Researcher: This site mixes exposed hydrophobic side chains with arginines along a helical surface, so a binder has to cover greasy patches while accommodating positive charge. The target is an HTH marR-type domain-containing protein from Actinomycetes.

The target sequence is: MEVTALSTDEESAWRSYLRSHALLTRTLDAELRAEHGMTLLTYDALVQLSEAPGQAMYMRNLAAALLYSASGLTRIVDGLEKAGYAERRIDPANRRATLVTLTPEGMQALRAAWPTHVRGVRGHFARYLGDGEAPVLHRVLAAVAEDLETTPA

The starting minibinder, with two helices facing the site, is: RSPEVERRLDELFLDASRAYAEADEETYARFAALGGELGPEARRRELSRREDEVLDEYEREYDEIASE

Backbone model:
Amino acid sequence: MEVTALSTDEESAWRSYLRSHALLTRTLDAELRAEHGMTLLTYDALVQLSEAPGQAMYMRNLAAALLYSASGLTRIVDGLEKAGYAERRIDPANRRATLVTLTPEGMQALRAAWPTHVRGVRGHFARYLGDGEAPVLHRVLAAVAEDLETTPA
Amino acid sequence: RSPEVERRLDELFLDASRAYAEADEETYARFAALGGELGPEARRRELSRREDEVLDEYEREYDEIASE
């Protein structure tokens, strides 16, 4: 990496990204907690499971999708099980793998919370995107994420 | 919760998700049918209005099914 100072525009974009991401995460989490008693992380986990084949994911894949360590995810899945939203079991085809499966209660919780989350994303983020800006933002952020996902921390 | 209620809620959710995802293309088609004279801001407002319709209808129908 070149050790060159950021341009004025680059620094502004970087600082705005950091600040907006932190505030968006906090705001969306607060809205889900207030209306559904659900954290944003729980919501994201339910989305991941609902979109997976068979509505089930290996623990390691769910951790990767949520950008969590395996030990951090264990605590989150414990919470999902306590709420009745997911169940965990040993995969009979792979005894070293834990499979996390979405329950009907988890799907129902996701359906109930979906409008709150979508309105939050639209109201706090998407409404600021002008014509043509969403594809540009996606291209840049996706490139960053893709590179970092292929470079283990 | 009965299997029938669960099936109806699942169908409702899938239909609403699809309608929401397609709202931009639907709004574009309406804009083109009107001769393309709406400015960018007016088009964005129409998209938001359509998205609100999808979400409001979803919540109303969800409440009806869930209360049965």

Modeller: Every structure and every gain, loss or tie here is computed, not measured. Swaps are always in the binder, and residues numbered above 100 belong to the target. Each step is made on the best design so far and compared with it.

Researcher: Take F to W at position 13 and D to E at position 52. F13, in the first helix, packs against M107, R111 and W114; D52, in the second, forms a salt bridge with R122.

Modeller: The modelled interface deteriorates. W13 keeps the same partners, while E52 pairs with R119 instead. Either the bulkier ring or the redirected charge could be responsible.

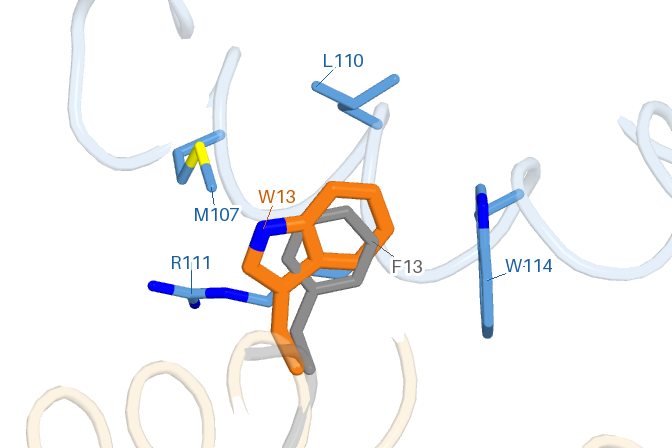
F to W at position 13 beside M107, L110, R111 and W114, with old side chains gray, new ones orange and target residues blue. These views use one predicted model apiece and draw its polar contacts as dashes; only those that persist from model to model count as bonds in the text.

Researcher: What about Y to M at position 58? This second-helix tyrosine hydrogen-bonds to the R111 backbone and rests against W114 and P115.

Modeller: It is predicted to bind much worse, with no reliable placement on the target. Methionine offers neither a flat ring nor a hydroxyl, and probably both matter.

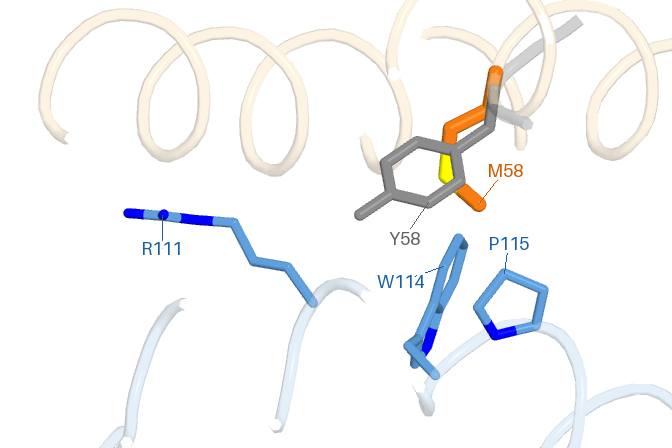
Y to M at position 58, overlaid on the earlier pose, near R111, W114 and P115.

Researcher: And A to S at position 16 with S to T at position 17? In the first helix, A16 lies against W114 and S17 only grazes it.

Modeller: The modelled interface improves, and both swaps carry forward. S16 and T17 each contact W114, and the binder's R44 gains a hydrogen bond to the L129 backbone. Threonine's extra methyl may help cover the tryptophan, though neither swap is isolated.

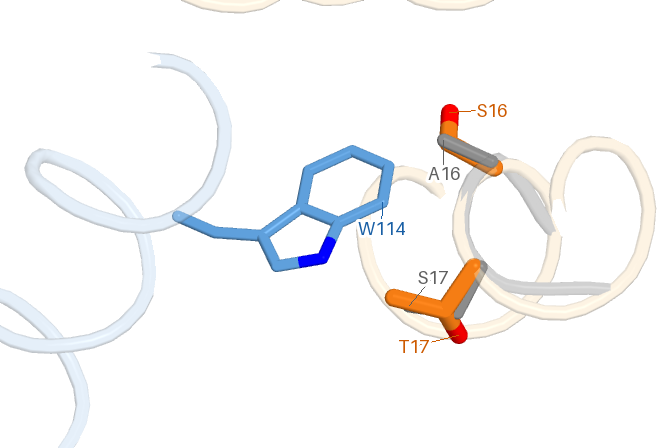
A to S at position 16 and S to T at position 17, beside W114.

Researcher: Consider E to D at position 6 and L to M at position 55. E6, in the first helix, pairs with R111; L55, in the second, sits against W114, V118 and R119.

Modeller: That comes out far behind in the prediction. D6 scarcely reaches Q108 or R111. M55 touches W114, P115 and V118, and the binder's Y20 picks up R122. The shorter acid loses its salt bridge, and flexible methionine may fit less snugly than leucine.

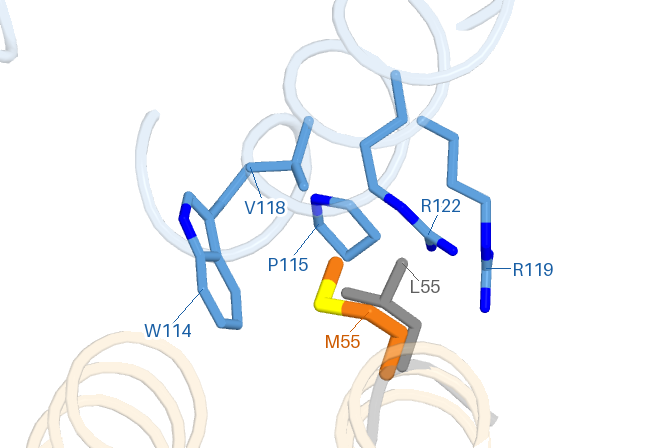
L to M at position 55, with W114, P115, V118, R119 and R122.

Researcher: How about P to E at position 40 and L to H at position 55? P40, in the second helix, touches D131 in a target loop, and L55 covers W114, V118 and R119.

Modeller: The modelled interaction gets far weaker, and the pose is uncertain. An acid near D131 could be repelled, and polar histidine may suit the hydrophobic patch poorly.

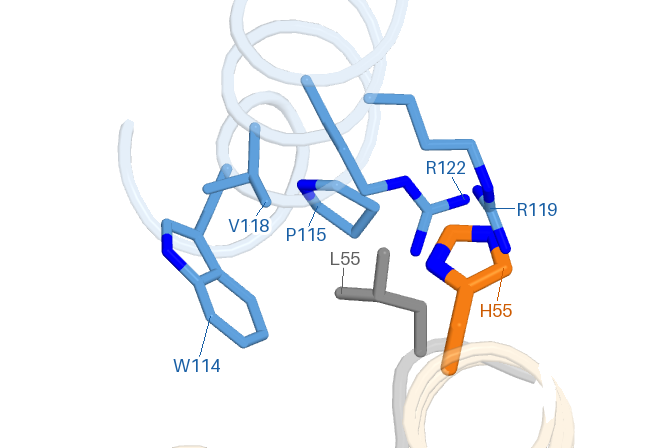
L to H at position 55, overlaid on the earlier pose, near W114, V118 and R119.

Researcher: What of R to Y at position 44, where the second-helix arginine hydrogen-bonds to the L129 backbone?

Modeller: It is predicted to bind worse. Y44 lies against R122, G123 and R127. Elsewhere the binder's E41 pairs with R127, R43 bonds to the L129 backbone and D52 pairs with R119, while Y62 leaves A112. These rearranged contacts don't explain the decline.

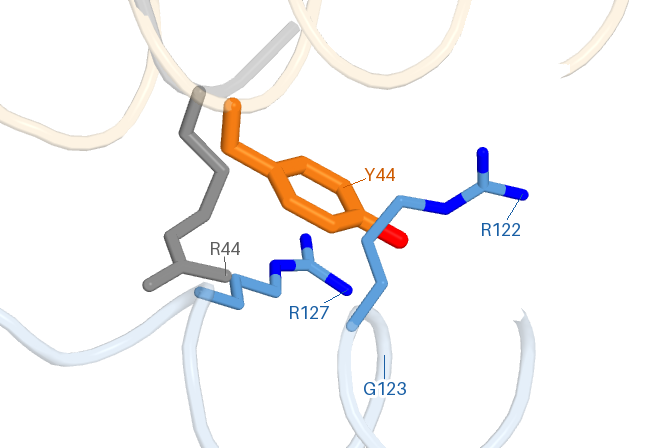
R to Y at position 44 near R122, G123 and R127, with the old binder overlaid on the new pose.

Researcher: Suppose the only swap is L to K at position 55, against W114, V118 and R119.

Modeller: The modelled interface deteriorates sharply, leaving no dependable pose. Lysine probably puts charge where hydrophobic packing is needed, and next to positive R119.

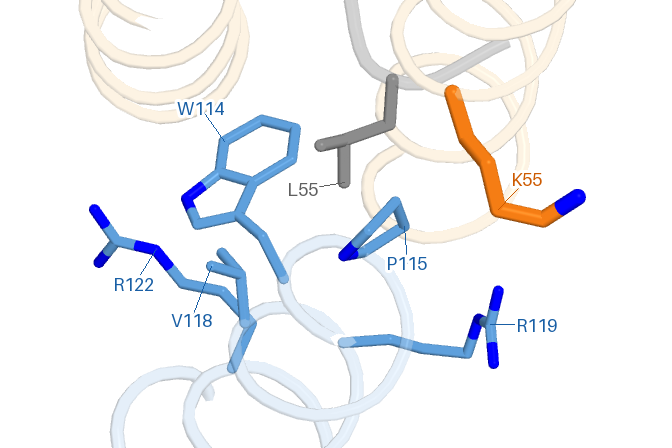
L to K at position 55, with W114, P115, V118, R119 and R122.

Researcher: Now take E to I at position 6 and F to L at position 13. E6 pairs with R111, and F13 covers M107, R111 and W114.

Modeller: The pair falls far behind in the prediction, without a trustworthy binding arrangement. Losing both an acid and an aromatic ring around R111 is a plausible cause.

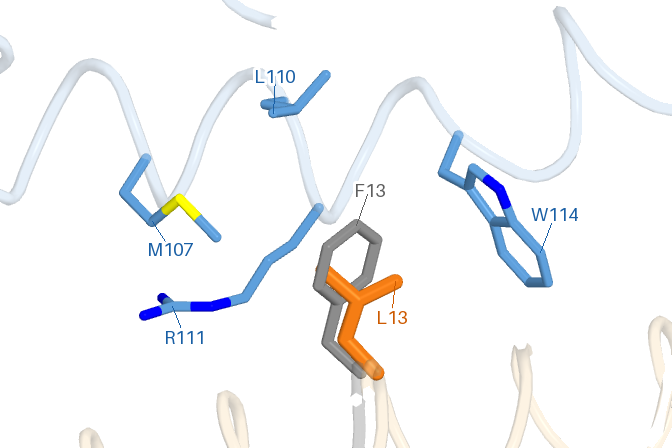
F to L at position 13, beside M107, L110, R111 and W114.

Researcher: And E to Q at position 51 with D to Q at position 52? Both second-helix acids form salt bridges with R122, and E51 also leans on it.

Modeller: The modelled interaction gets weaker. Q51 hardly touches R122. Q52 and the binder's S48 hydrogen-bond to it, and Y20 packs against it, but neutral partners apparently cannot replace the charge pairing.

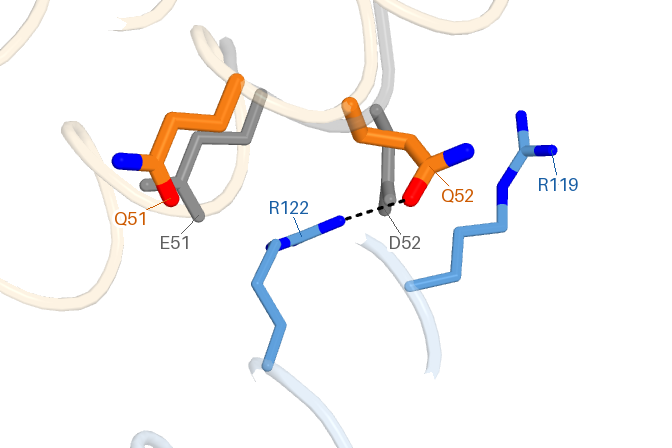
E to Q at position 51 and D to Q at position 52, near R119 and R122.

Researcher: What happens with D to P at position 10 and P to Y at position 40? D10, in the first helix, pairs with R111; P40 touches D131.

Modeller: Predicted binding is much worse, and no convincing pose emerges. Proline removes the acid and may disrupt the helix, though the bulky tyrosine could also contribute.

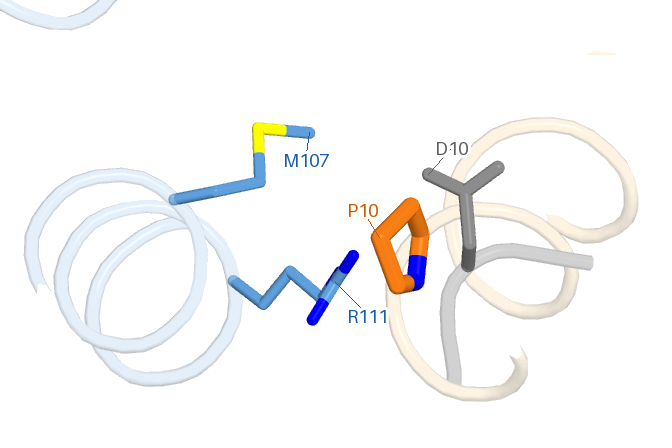
D to P at position 10, overlaid on the earlier pose, near M107 and R111.

Researcher: Consider R to H at position 1 and L to F at position 14. R1, in the terminal loop, rests on Q108; L14, in the first helix, has no consistent target contact.

Modeller: This step comes out ahead in the prediction, so both swaps stay. H1 only brushes Q108, F14 has no consistent partner either, and the binder's Y62 loses A112. The contacts don't account for the gain.

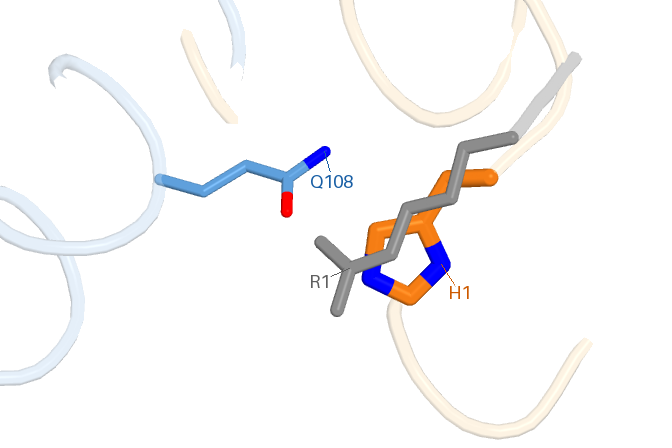
R to H at position 1, beside Q108.

Researcher: What about L to E at position 55? The leucine now contacts W114, P115, V118 and R119.

Modeller: The modelled interface deteriorates greatly. E55 forms salt bridges with R119 and R122 and still touches V118, but leaves W114 and P115. Even complementary charge seems a poor trade for leucine's hydrophobic fit.

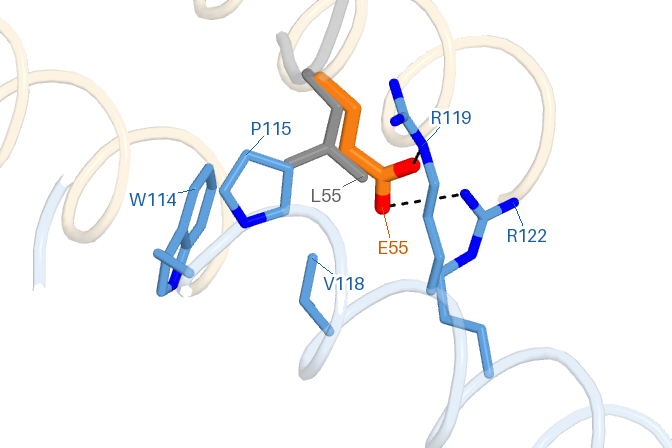
L to E at position 55, with W114, P115, V118, R119 and R122.

Researcher: And E to F at position 6 with R to E at position 44? E6 pairs with R111 and both touches and hydrogen-bonds to Q108; R44 now has no steady partner.

Modeller: The design is predicted to bind far worse. F6 merely rests on Q108, and E44 finds no lasting contact. The binder's Y62 regains A112, but F13 loses L110 and P40 loses D131. Giving up E6's polar bonds is a likely cost.

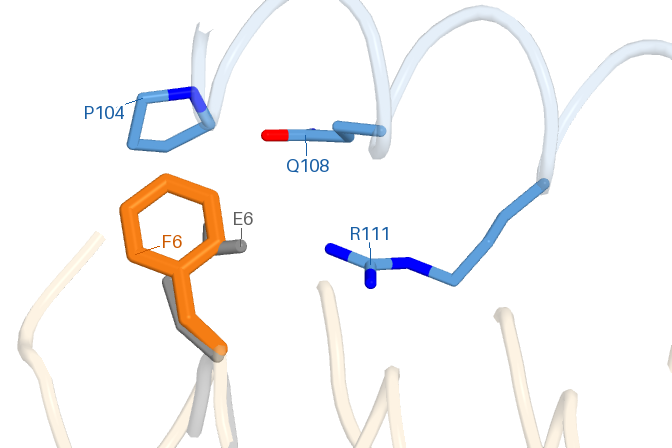
E to F at position 6, near P104, Q108 and R111.

Researcher: Take D to Y at position 10 and F to V at position 13. D10 pairs with R111; F13 covers M107, L110, R111 and W114.

Modeller: The modelled interaction becomes much weaker, with no well-defined pose. Tyrosine cannot supply the salt bridge, and valine is probably too small to span that patch.

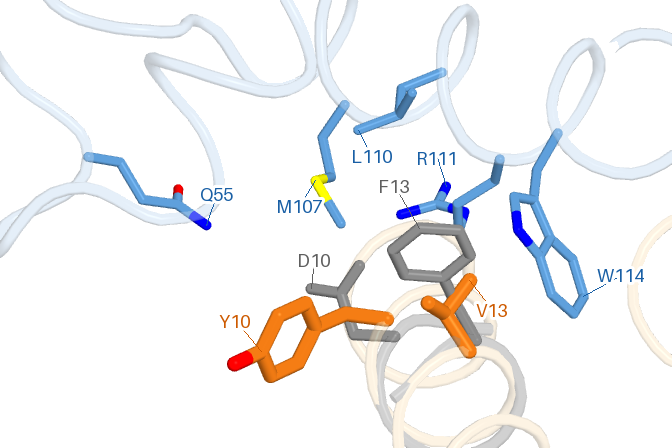
D to Y at position 10 and F to V at position 13, overlaid on the earlier pose, near M107, L110, R111 and W114.

Researcher: How about T to S at position 17 and Y to F at position 58? T17 contacts W114; Y58 bonds to the R111 backbone and lies against W114 and P115.

Modeller: That comes out behind in the prediction. S17 just skims W114, while F58 packs against R111, W114 and P115 without the hydrogen bond. The binder's R43 replaces P40 as D131's partner. The missing methyl, the missing hydroxyl or both may be responsible.

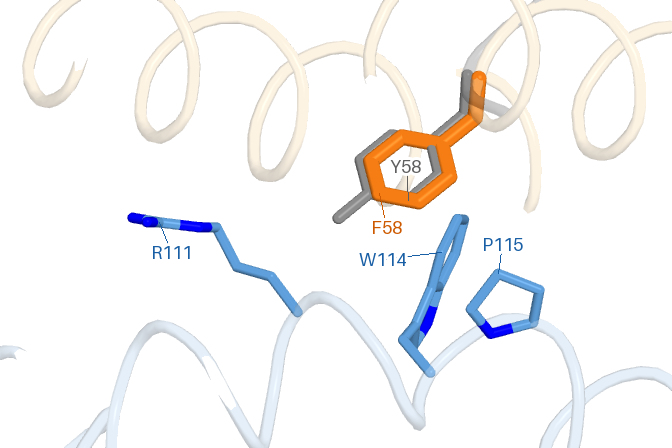
Y to F at position 58, beside R111, W114 and P115.

Researcher: What of Y to R at position 62, where the second-helix tyrosine rests against R111?

Modeller: The modelled interface improves, and the swap is kept. R62 hydrogen-bonds to the R111 backbone, and the binder's D10 gains contact with M107. Arginine's long side chain probably reaches the backbone carbonyl, which would explain why it suits a spot near another arginine.

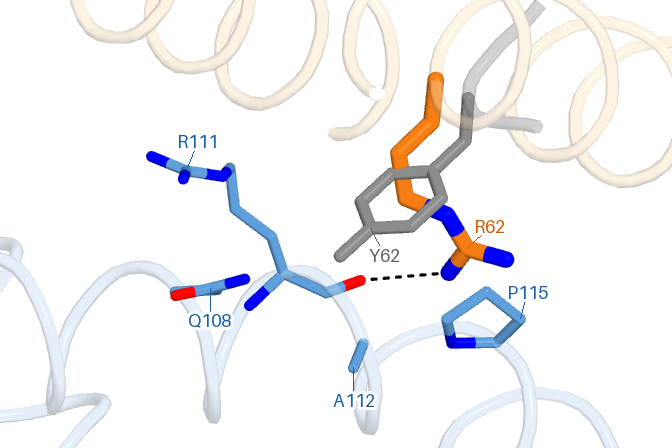
Y to R at position 62, near Q108, R111, A112 and P115.

Researcher: And Y to I at position 58, replacing the ring on W114 and P115 and its bond to the R111 backbone?

Modeller: It is predicted to bind much worse and cannot be placed reliably. As with methionine, hydrophobicity alone seems insufficient here.

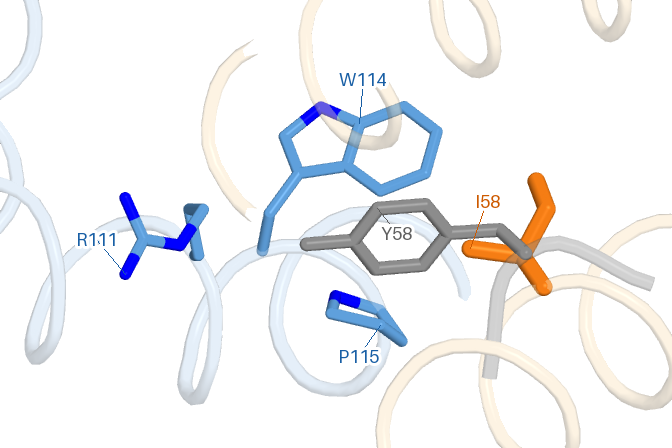
Y to I at position 58, overlaid on the earlier pose, near R111, W114 and P115.

Researcher: Consider L to K at position 55 with R to V at position 62. L55 covers W114, P115, V118 and R119; R62 bonds to the R111 backbone.

Modeller: The modelled interaction gets far weaker, and the pose is unresolved. Lysine alone was already very costly in the prediction, so valine's share is unknown, although its side chain cannot make that hydrogen bond.

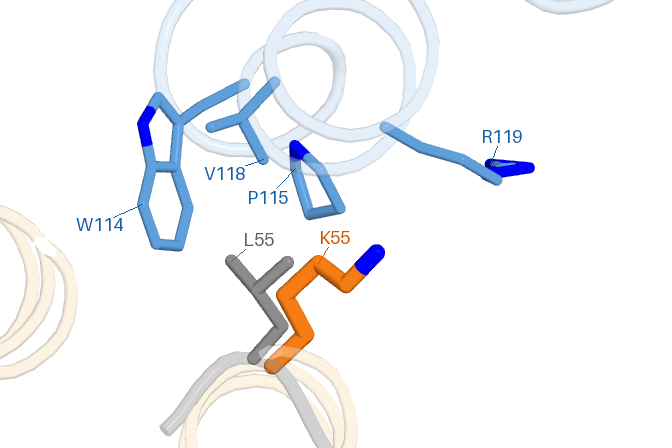
L to K at position 55, with W114, P115, V118 and R119.

Researcher: Which design is best overall?

Modeller: The one carrying H1, F14, S16, T17 and R62. It comes out far ahead of the start in the prediction, with a confidently modelled interface in which F14 now touches M107.

Its sequence is: HSPEVERRLDELFFDSTRAYAEADEETYARFAALGGELGPEARRRELSRREDEVLDEYERERDEIASE

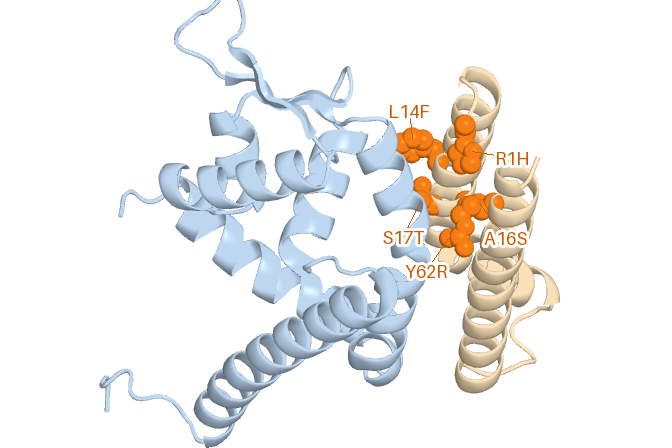
The final complex, with the target pale blue, the binder pale orange and side chains that differ from the start as orange spheres.

Researcher: So what does this target want from a binder?

Modeller: The predictions favor close packing around the target's W114, bordered by acids. In the binder, that means leucine at 55, tyrosine at 58 and probably phenylalanine at 13, supported by S16, T17 and Y20. E6 and D10 pair with R111, E51 and D52 with R122, and D56 and E59 with R119. Y58 and R62 donate hydrogen bonds to the R111 backbone.

The clearest things to avoid are charge at 55 and a non-aromatic side chain at 58. Shrinking F13, or shortening or neutralizing the acids facing R111 and R122, also looks unfavorable, though that evidence comes from paired swaps.